Engineer: What is the target?

Analyst: A putative bacterial transcriptional regulator, possibly just one domain of it. The site is a patch of helices and adjoining loops, with both hydrophobic and charged side chains.

Engineer: The binder is an antibody Fv, with heavy (HC) and light (LC) chains, each numbered sequentially.

Target: MPIIVRLDVMLARRKVRSIELAQAIGISETNISLLKSGKVKAIRFSTLEAICRYLQCQPGDLLEYEPEEASSERPARSETVASG

Starting design: VH: QVQLKQSDAELVKPGASVKISCKASGYTFSSKKVHWVKQKPEQGLDWIGYINLYNGETKYNEKFKDKVTLTADKSSSTASMHLNSLTSEDSAVYFCKRMHSGNTYWGQGTTLTVSS VL: DILMTQSHKFMSTSVGDRVSITCKASQDIRFLVAWYQQKPGRSPKVLIYSAKLRATGVPDRFTGSGSGTDFTLTISNVQSEDLTDYFCQQNYELPLTFGVGTKLELK

This is the structural model for those sequences.
Amino acid sequence: MPIIVRLDVMLARRKVRSIELAQAIGISETNISLLKSGKVKAIRFSTLEAICRYLQCQPGDLLEYEPEEASSERPARSETVASG
Amino acid sequence: QVQLKQSDAELVKPGASVKISCKASGYTFSSKKVHWVKQKPEQGLDWIGYINLYNGETKYNEKFKDKVTLTADKSSSTASMHLNSLTSEDSAVYFCKRMHSGNTYWGQGTTLTVSS
Amino acid sequence: DILMTQSHKFMSTSVGDRVSITCKASQDIRFLVAWYQQKPGRSPKVLIYSAKLRATGVPDRFTGSGSGTDFTLTISNVQSEDLTDYFCQQNYELPLTFGVGTKLELK
């Protein structure tokens, strides 16, 4: 998944346990666990805002994009040759 | 080094107007808002309002709405507070403040004295 | 407007003691409170934000607690430089409002 959740890093930086964050912003421990593991498919902007308000951070501190390189599974270049 | 530098102390007569400035130096703060706070001795702190340096949006505490006008100059990273129709009740120290990454930075304060 | 009440304007303590300064909000403000220290003639300095989180560079002897309406700033092992003014501020809604402050004095 090219979007990486860095909530663990920010929690460590602020010395905040995940249960404390969940209690403070009013979301379940299950939802926090899913965010920490990076297994979420979506995050509500309201949840993102609450985390940022509590930890005093930016969304970019919590989310990172890791670009995926062009796949080696692409078709052979014998059909097209691109320069450049 | 992040700093908020405010203009010098002012001594003015009742009925006059004054402009207090706040210049940010350093990089972009995480917050675009410059807040203004009034402090009188023995009376505590009053939030005046904010201006968003990025888009010029302002919000005012209702008790200062007719007294104060907030402006910003993007090119110089300067926020200004204009106070009109001054009375002795306006004598105070005025602060600008901004948030950045788990901290809050305050200007050094500008003392305004309104005296006959 | 949300009223922030600090019930003690003055509190006496000794160096090395533990002291707690309280602040009560007139309505539920969740965790949205900050604590400031202000020395005479100086700008305020943030100590605690989000009720419990210590700002960068603030010594460990300063701790914040509470949620909802009741908040506490605790200073353990009080030092002579801590004998100054402390006030709370709510960040829940505009207008932002402040407690009137508590002055910590030598007993």

Where do they meet?

Analyst: Every structure and outcome here is computed, with no experiment behind it. LC makes most of the starting contacts, including Phe31, Leu32, Ser50, Leu53 and Asn91 around target Arg53 and Tyr54, and Tyr49 at target Arg14 and Gln56.

Engineer: Is HC Ser101→Tyr predicted to bind better than the start?

Analyst: No, worse. Serine grazes target Arg14 and Gln56, while the tyrosine mutant has no reliable placement. The ring may fit poorly, but the contacts cannot confirm that.

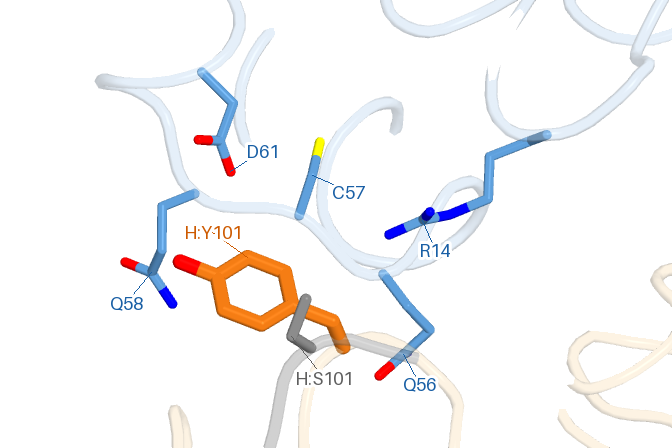
HC Ser101→Tyr near target Arg14, Gln56 and Asp61, with the old side chain gray, the new one orange and target residues blue. Only one of the repeated predictions is pictured each time, with dashes for its possible hydrogen bonds; the discussion ignores those that don't recur across predictions.

Engineer: Would HC Ser30→Pro be preferred?

Analyst: No, neither is predicted to bind better. Serine only brushes target Gln58 and proline makes no lasting contact, so little seems to be at stake. The start remains the current lead.

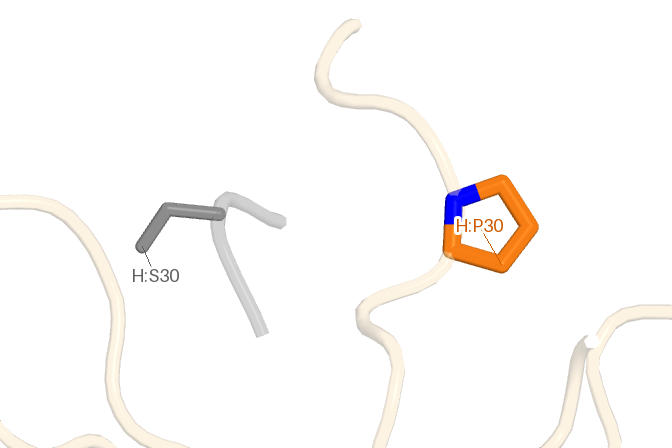
HC Ser30→Pro, with the old binder laid onto the new pose and no target residue close enough to draw.

Engineer: Is LC Leu32→Ile + Ser50→Tyr a gain or a loss?

Analyst: A predicted loss. Leu32 rests against target Arg53, and Ser50 hydrogen-bonds to the backbone of target Arg53 and Tyr54. The mutant cannot be placed with confidence. Tyrosine may crowd that close approach, but either change could be responsible.

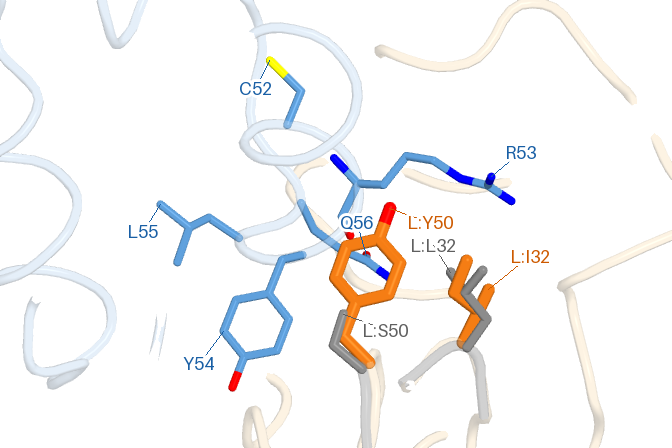
LC Leu32→Ile + Ser50→Tyr laid onto the earlier pose, near target Arg53, Tyr54 and Leu55.

Engineer: I need something at least as good as the current lead. Does HC Met99→Asn clear that bar?

Analyst: Yes, it is predicted to match it, though we keep methionine. Its contact with target Gln56 fades with the shorter asparagine, which suggests that contact contributes little.

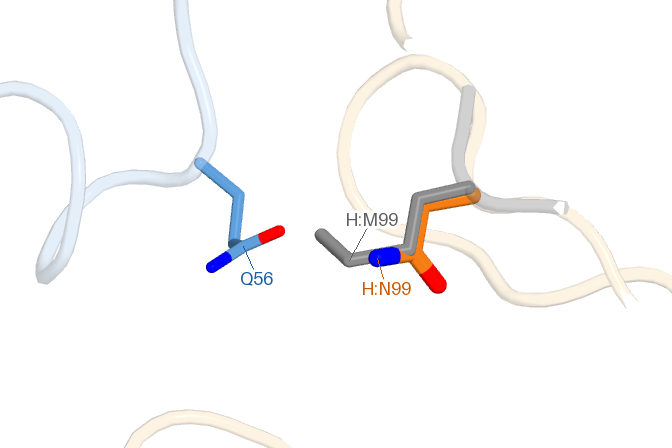
HC Met99→Asn beside target Gln56.

Engineer: Does LC Phe31→Leu make a better binder?

Analyst: No, a poorer one in the predictions. The ring lies against target Ala24, Ile25, Arg53 and Tyr54, and with leucine the pose becomes uncertain. A broad, flat side chain may cover this patch better.

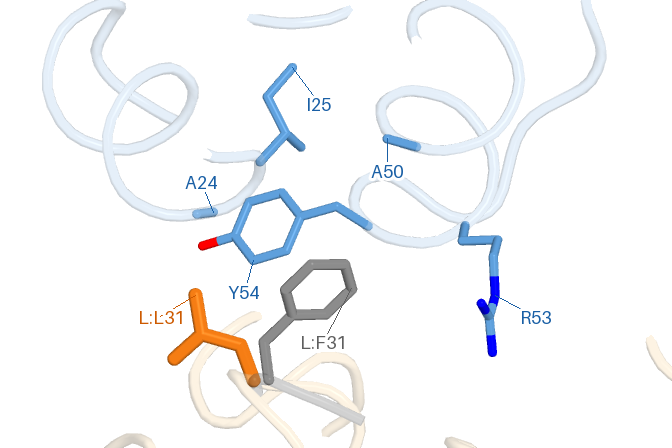
LC Phe31→Leu near target Ala24, Ile25, Arg53 and Tyr54.

Engineer: Would LC Tyr49→Phe be preferred?

Analyst: Yes, it is predicted to bind better and becomes the current lead. Removing the hydroxyl from this framework residue trades a hydrogen bond to target Arg14 for packing against it, while contact with target Gln56 stays. HC Gly102 gains a backbone-to-backbone hydrogen bond with that glutamine. LC Phe31 loses target Ile25, and LC Ser50 its bond to target Arg53, so the benefit may come from the binder settling differently.

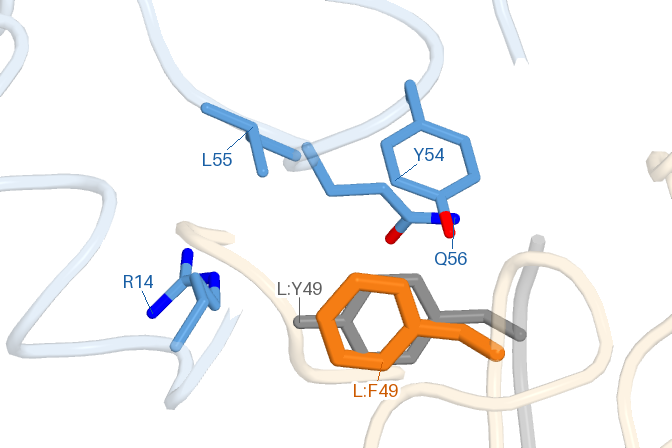
LC Tyr49→Phe near target Arg14 and Gln56.

Engineer: Gain or loss for LC Tyr92→Phe?

Analyst: Neither, by prediction. Both rings only skim target Arg53, so this hydroxyl seems unimportant. Tyrosine stays.

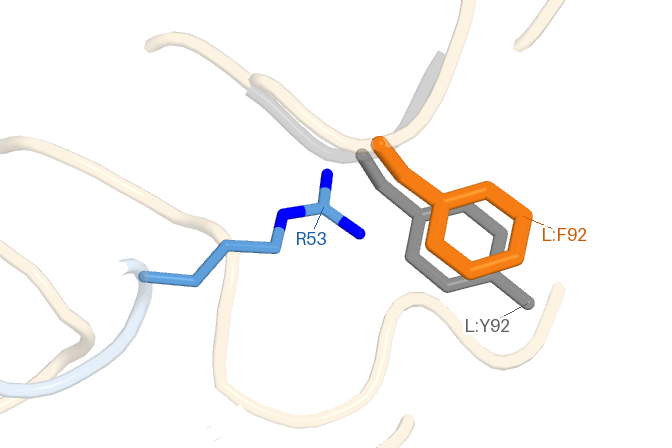
LC Tyr92→Phe beside target Arg53.

Engineer: Does HC Ser30→Asp + LC Leu53→Ile at least equal the current lead?

Analyst: Yes, it is predicted to surpass it, and we keep both changes. HC Asp30 lies against target Gln58, as serine does by this stage. LC Ile53 retains target Val16, Tyr54 and Leu55 and adds Arg14, while LC Phe49 also reaches target Leu55. Isoleucine's branching may suit this largely hydrophobic patch, though neither change is tested alone.

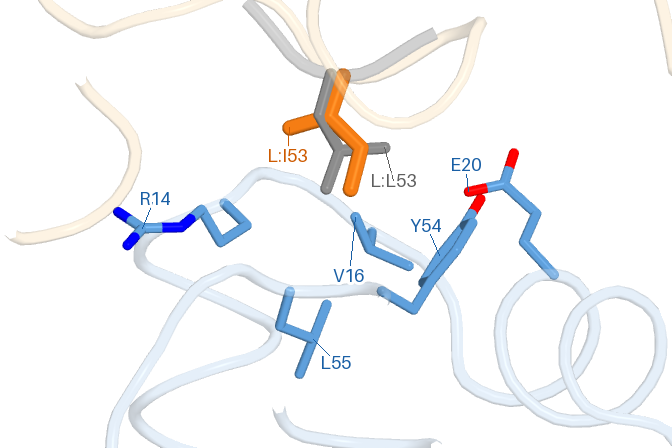
LC Leu53→Ile near target Arg14, Val16, Tyr54 and Leu55.

Engineer: Is HC Ser101→Trp + LC Asn91→Trp a better binder?

Analyst: No, it is predicted to be poorer. HC Trp101 keeps the backbone hydrogen bond that serine now makes to target Arg14, and adds packing against target Arg13 and Asp61. LC Trp91 exchanges a backbone hydrogen bond to target Arg53 for contact with Gln56. LC Phe31 and Ser50 regain target Arg53, but HC Gly102 loses its bond and LC Phe49 loses target Leu55. The bulky rings may shift the fit more than their new contacts repay.

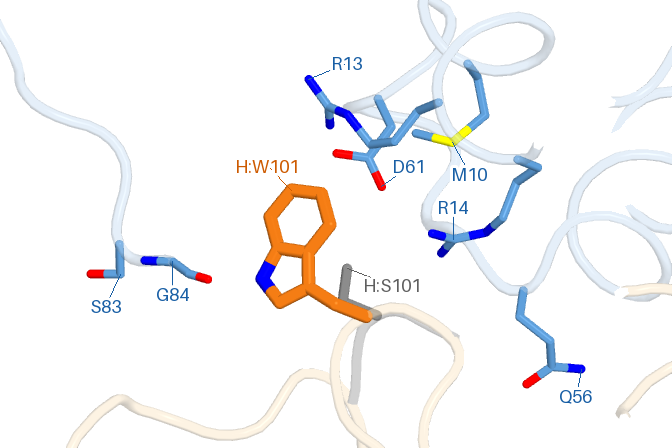
HC Ser101→Trp near target Arg13, Arg14 and Asp61.

Engineer: Would HC Ser101→Gln + LC Asn91→Asp be preferred?

Analyst: Yes, predicted binding improves, making this the current lead. HC Gln101 keeps the backbone bond to target Arg14 and adds a hydrogen bond to target Asp61. LC Asp91 keeps its backbone bond to target Arg53, and its negative charge may suit that arginine, although no salt bridge appears. HC Met99 lets go of target Gln56, and LC Phe49 of target Leu55. Either change could account for the gain.

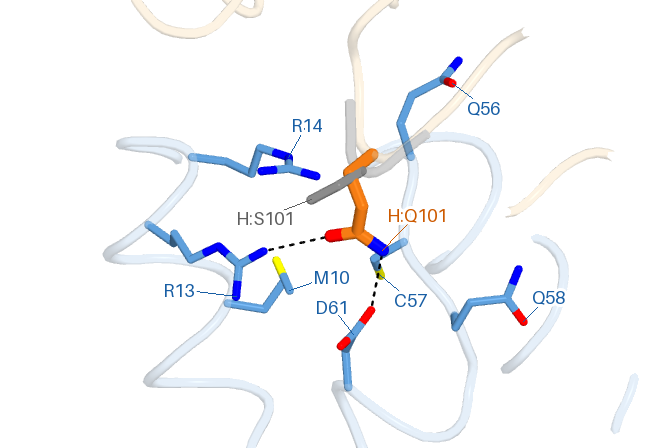
HC Ser101→Gln near target Arg14 and Asp61.

Engineer: Is HC Gly102→Ala + LC Ile53→Pro a gain or a loss?

Analyst: A predicted loss. HC Ala102 touches target Arg14 but forfeits the bond to target Gln56, and HC Gln101 loses its backbone bond too. LC Pro53 retains only target Val16 and Tyr54. Some earlier contacts return at LC Phe31, Phe49 and Ser50, apparently without compensating. Both changes restrict the backbone, so either could disturb its loop.

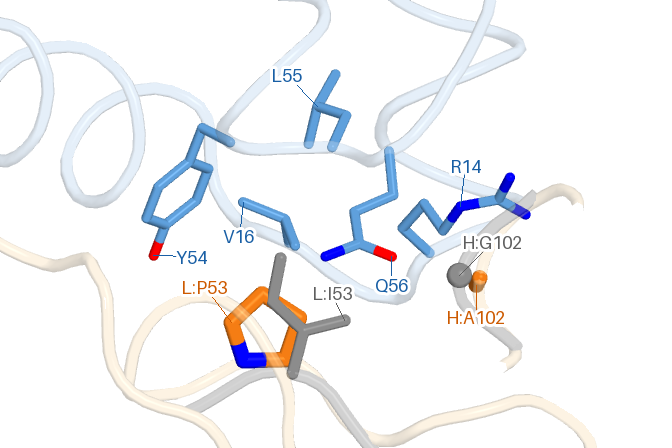
HC Gly102→Ala + LC Ile53→Pro near target Arg14, Val16, Tyr54, Leu55 and Gln56.

Engineer: Does LC Phe49→Asp hold level with the current lead?

Analyst: No, it is predicted to fall far short. The ring lies against target Arg14 and Gln56, whereas the aspartate mutant has no dependable pose. An opposite charge near arginine sounds attractive, but this spot seems to need the ring's surface.

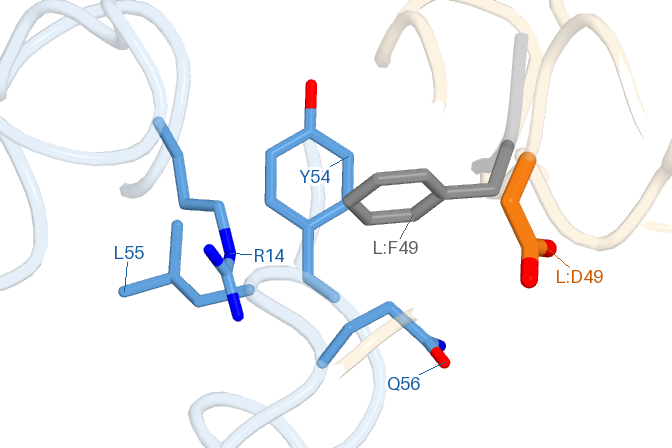
LC Phe49→Asp near target Arg14 and Gln56.

Engineer: On this background, is LC Phe31→Leu a better binder?

Analyst: No, a much poorer one by prediction. Both side chains meet target Ala24 and Tyr54, and LC Phe49 even regains target Leu55, so the contacts do not explain the drop. Still, leucine loses on both backgrounds, suggesting the ring matters.

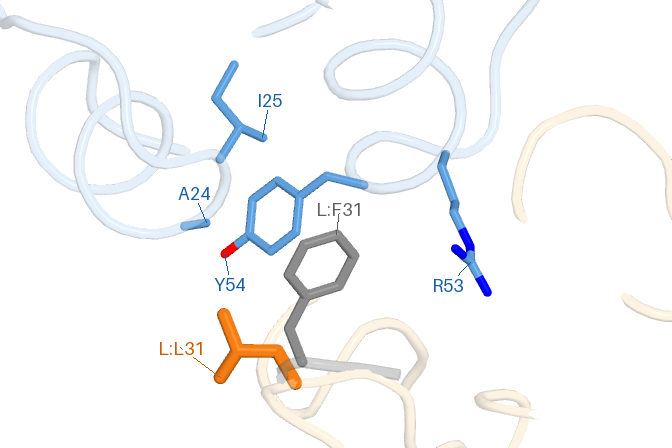
LC Phe31→Leu near target Ala24 and Tyr54.

Engineer: Would LC Asp91→Lys + Tyr92→Ile be preferred?

Analyst: No, the current lead is predicted to bind better. Lys91 loses the backbone bond to target Arg53, while Ile92, like tyrosine, only grazes that residue. A positive charge beside arginine is a plausible cause, but it is not isolated here.

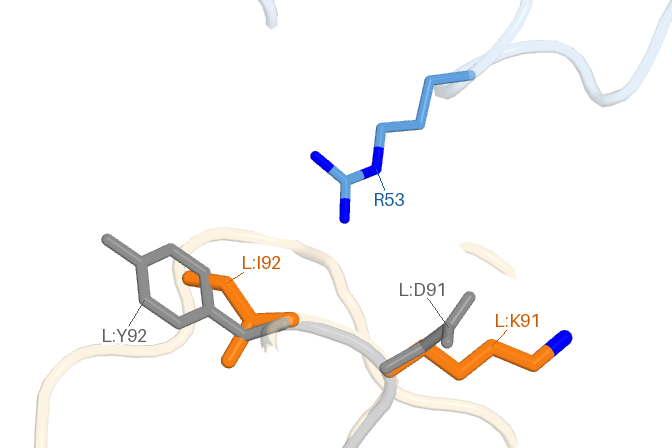
LC Asp91→Lys + Tyr92→Ile beside target Arg53.

Engineer: Gain or loss for LC Arg30→Tyr + Phe31→Ser?

Analyst: A large predicted loss. Tyr30 removes a like charge near target Arg53 but finds no stable contact. Ser31 keeps target Tyr54 and loses Ala24, while LC Tyr92 gains a backbone bond to target Arg53. Given the leucine mutants, losing the ring is the likelier cause, and it could mask any benefit from removing the charge.

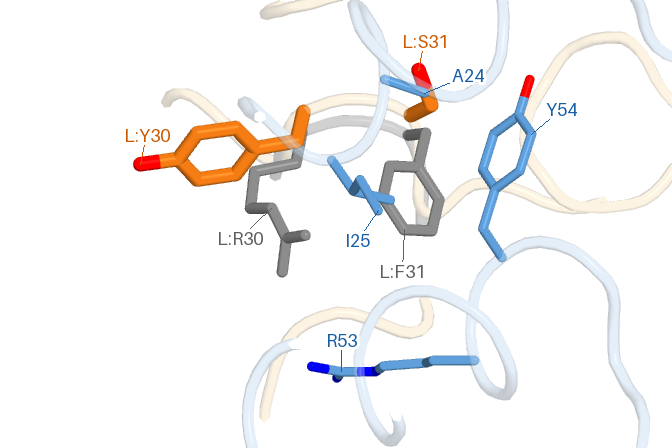
LC Arg30→Tyr + Phe31→Ser near target Ala24, Arg53 and Tyr54.

Engineer: Is HC Gln101→Lys + LC Phe49→Leu at least as good as the current lead?

Analyst: No, it falls well short in the predictions. HC Lys101 loses the bonds to target Arg14 and Asp61, merely brushing Arg14 and Gln56. LC Leu49 keeps target Gln56 but loses Arg14, and LC Ile53 slips off target Val16 and Leu55. LC Ser50 gains hydrogen bonds and LC Asp60 forms a salt bridge with target Lys15, but these apparently cannot offset the weakened hold around target Arg14.

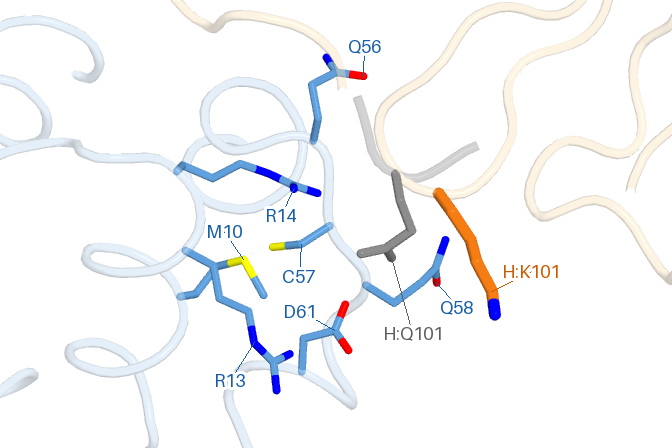
HC Gln101→Lys near target Arg14, Gln56 and Asp61.

Engineer: Does LC Phe49→Leu + Ile53→Val make a better binder?

Analyst: No, it is predicted to be far poorer. Leu49 again loses target Arg14, and the smaller Val53 no longer reaches target Leu55, although LC Ser50 gains bonds to target Gln56 and the Arg53 backbone. Both mutants with Leu49 fare badly, which points to the missing ring, though each carries another change.

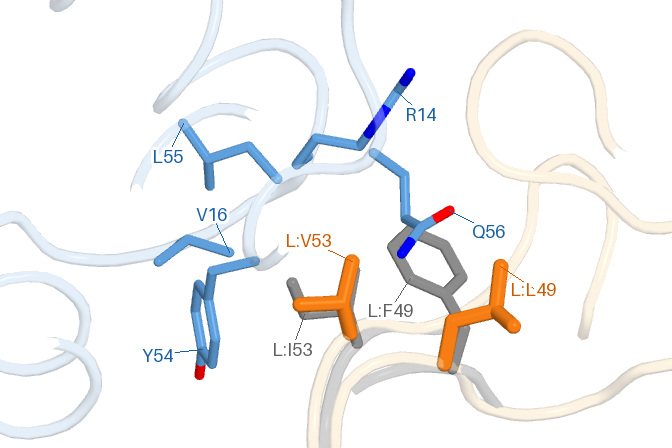
LC Phe49→Leu + Ile53→Val near target Arg14, Val16, Tyr54, Leu55 and Gln56.

Engineer: Which design is best overall?

Analyst: The one carrying HC Ser30→Asp + Ser101→Gln and LC Tyr49→Phe + Leu53→Ile + Asn91→Asp. It is predicted to bind far better than the start, with moderate confidence in the modelled interface.

Final design: VH: QVQLKQSDAELVKPGASVKISCKASGYTFDSKKVHWVKQKPEQGLDWIGYINLYNGETKYNEKFKDKVTLTADKSSSTASMHLNSLTSEDSAVYFCKRMHQGNTYWGQGTTLTVSS VL: DILMTQSHKFMSTSVGDRVSITCKASQDIRFLVAWYQQKPGRSPKVLIFSAKIRATGVPDRFTGSGSGTDFTLTISNVQSEDLTDYFCQQDYELPLTFGVGTKLELK

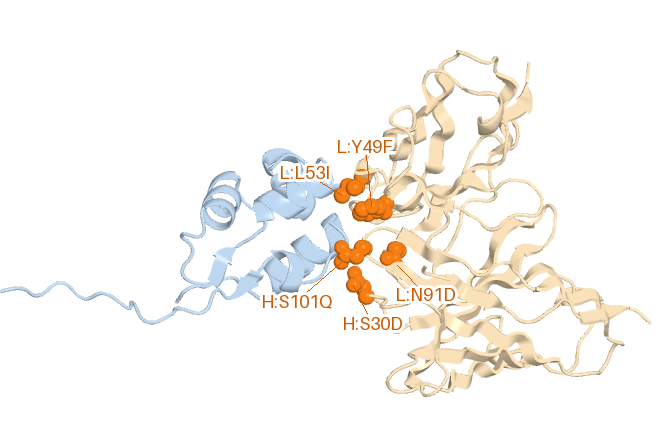
The final complex, with the target pale blue, the binder pale orange and side chains that differ from the start as orange spheres.

Engineer: So what does this target want from a binder?

Analyst: The predictions most clearly favor phenylalanine at LC 31, against target Ala24 and Tyr54, and at LC 49, against target Arg14 and Gln56. They also favor a branched hydrophobic side chain at LC 53 that spans target Arg14, Val16, Tyr54 and Leu55.

Polar contacts surround that core. HC Gln101 bonds to target Arg14 and Asp61, HC Gly102 to the Gln56 backbone, LC Ser50 to the Tyr54 backbone, and LC Asp91 through its own backbone to Arg53, where LC Leu32 also rests. Support for these residues, and for LC Ile53, comes mostly from paired changes. HC 30, HC 99 and LC 92 tolerate the single changes tried.

The predictions argue against replacing either phenylalanine with a nonaromatic residue, and against large rings at HC 101. More tentatively, avoid bulk at LC 50 and 91, lysine at LC 91 or HC 101, proline or valine at LC 53, and giving up HC Gly102.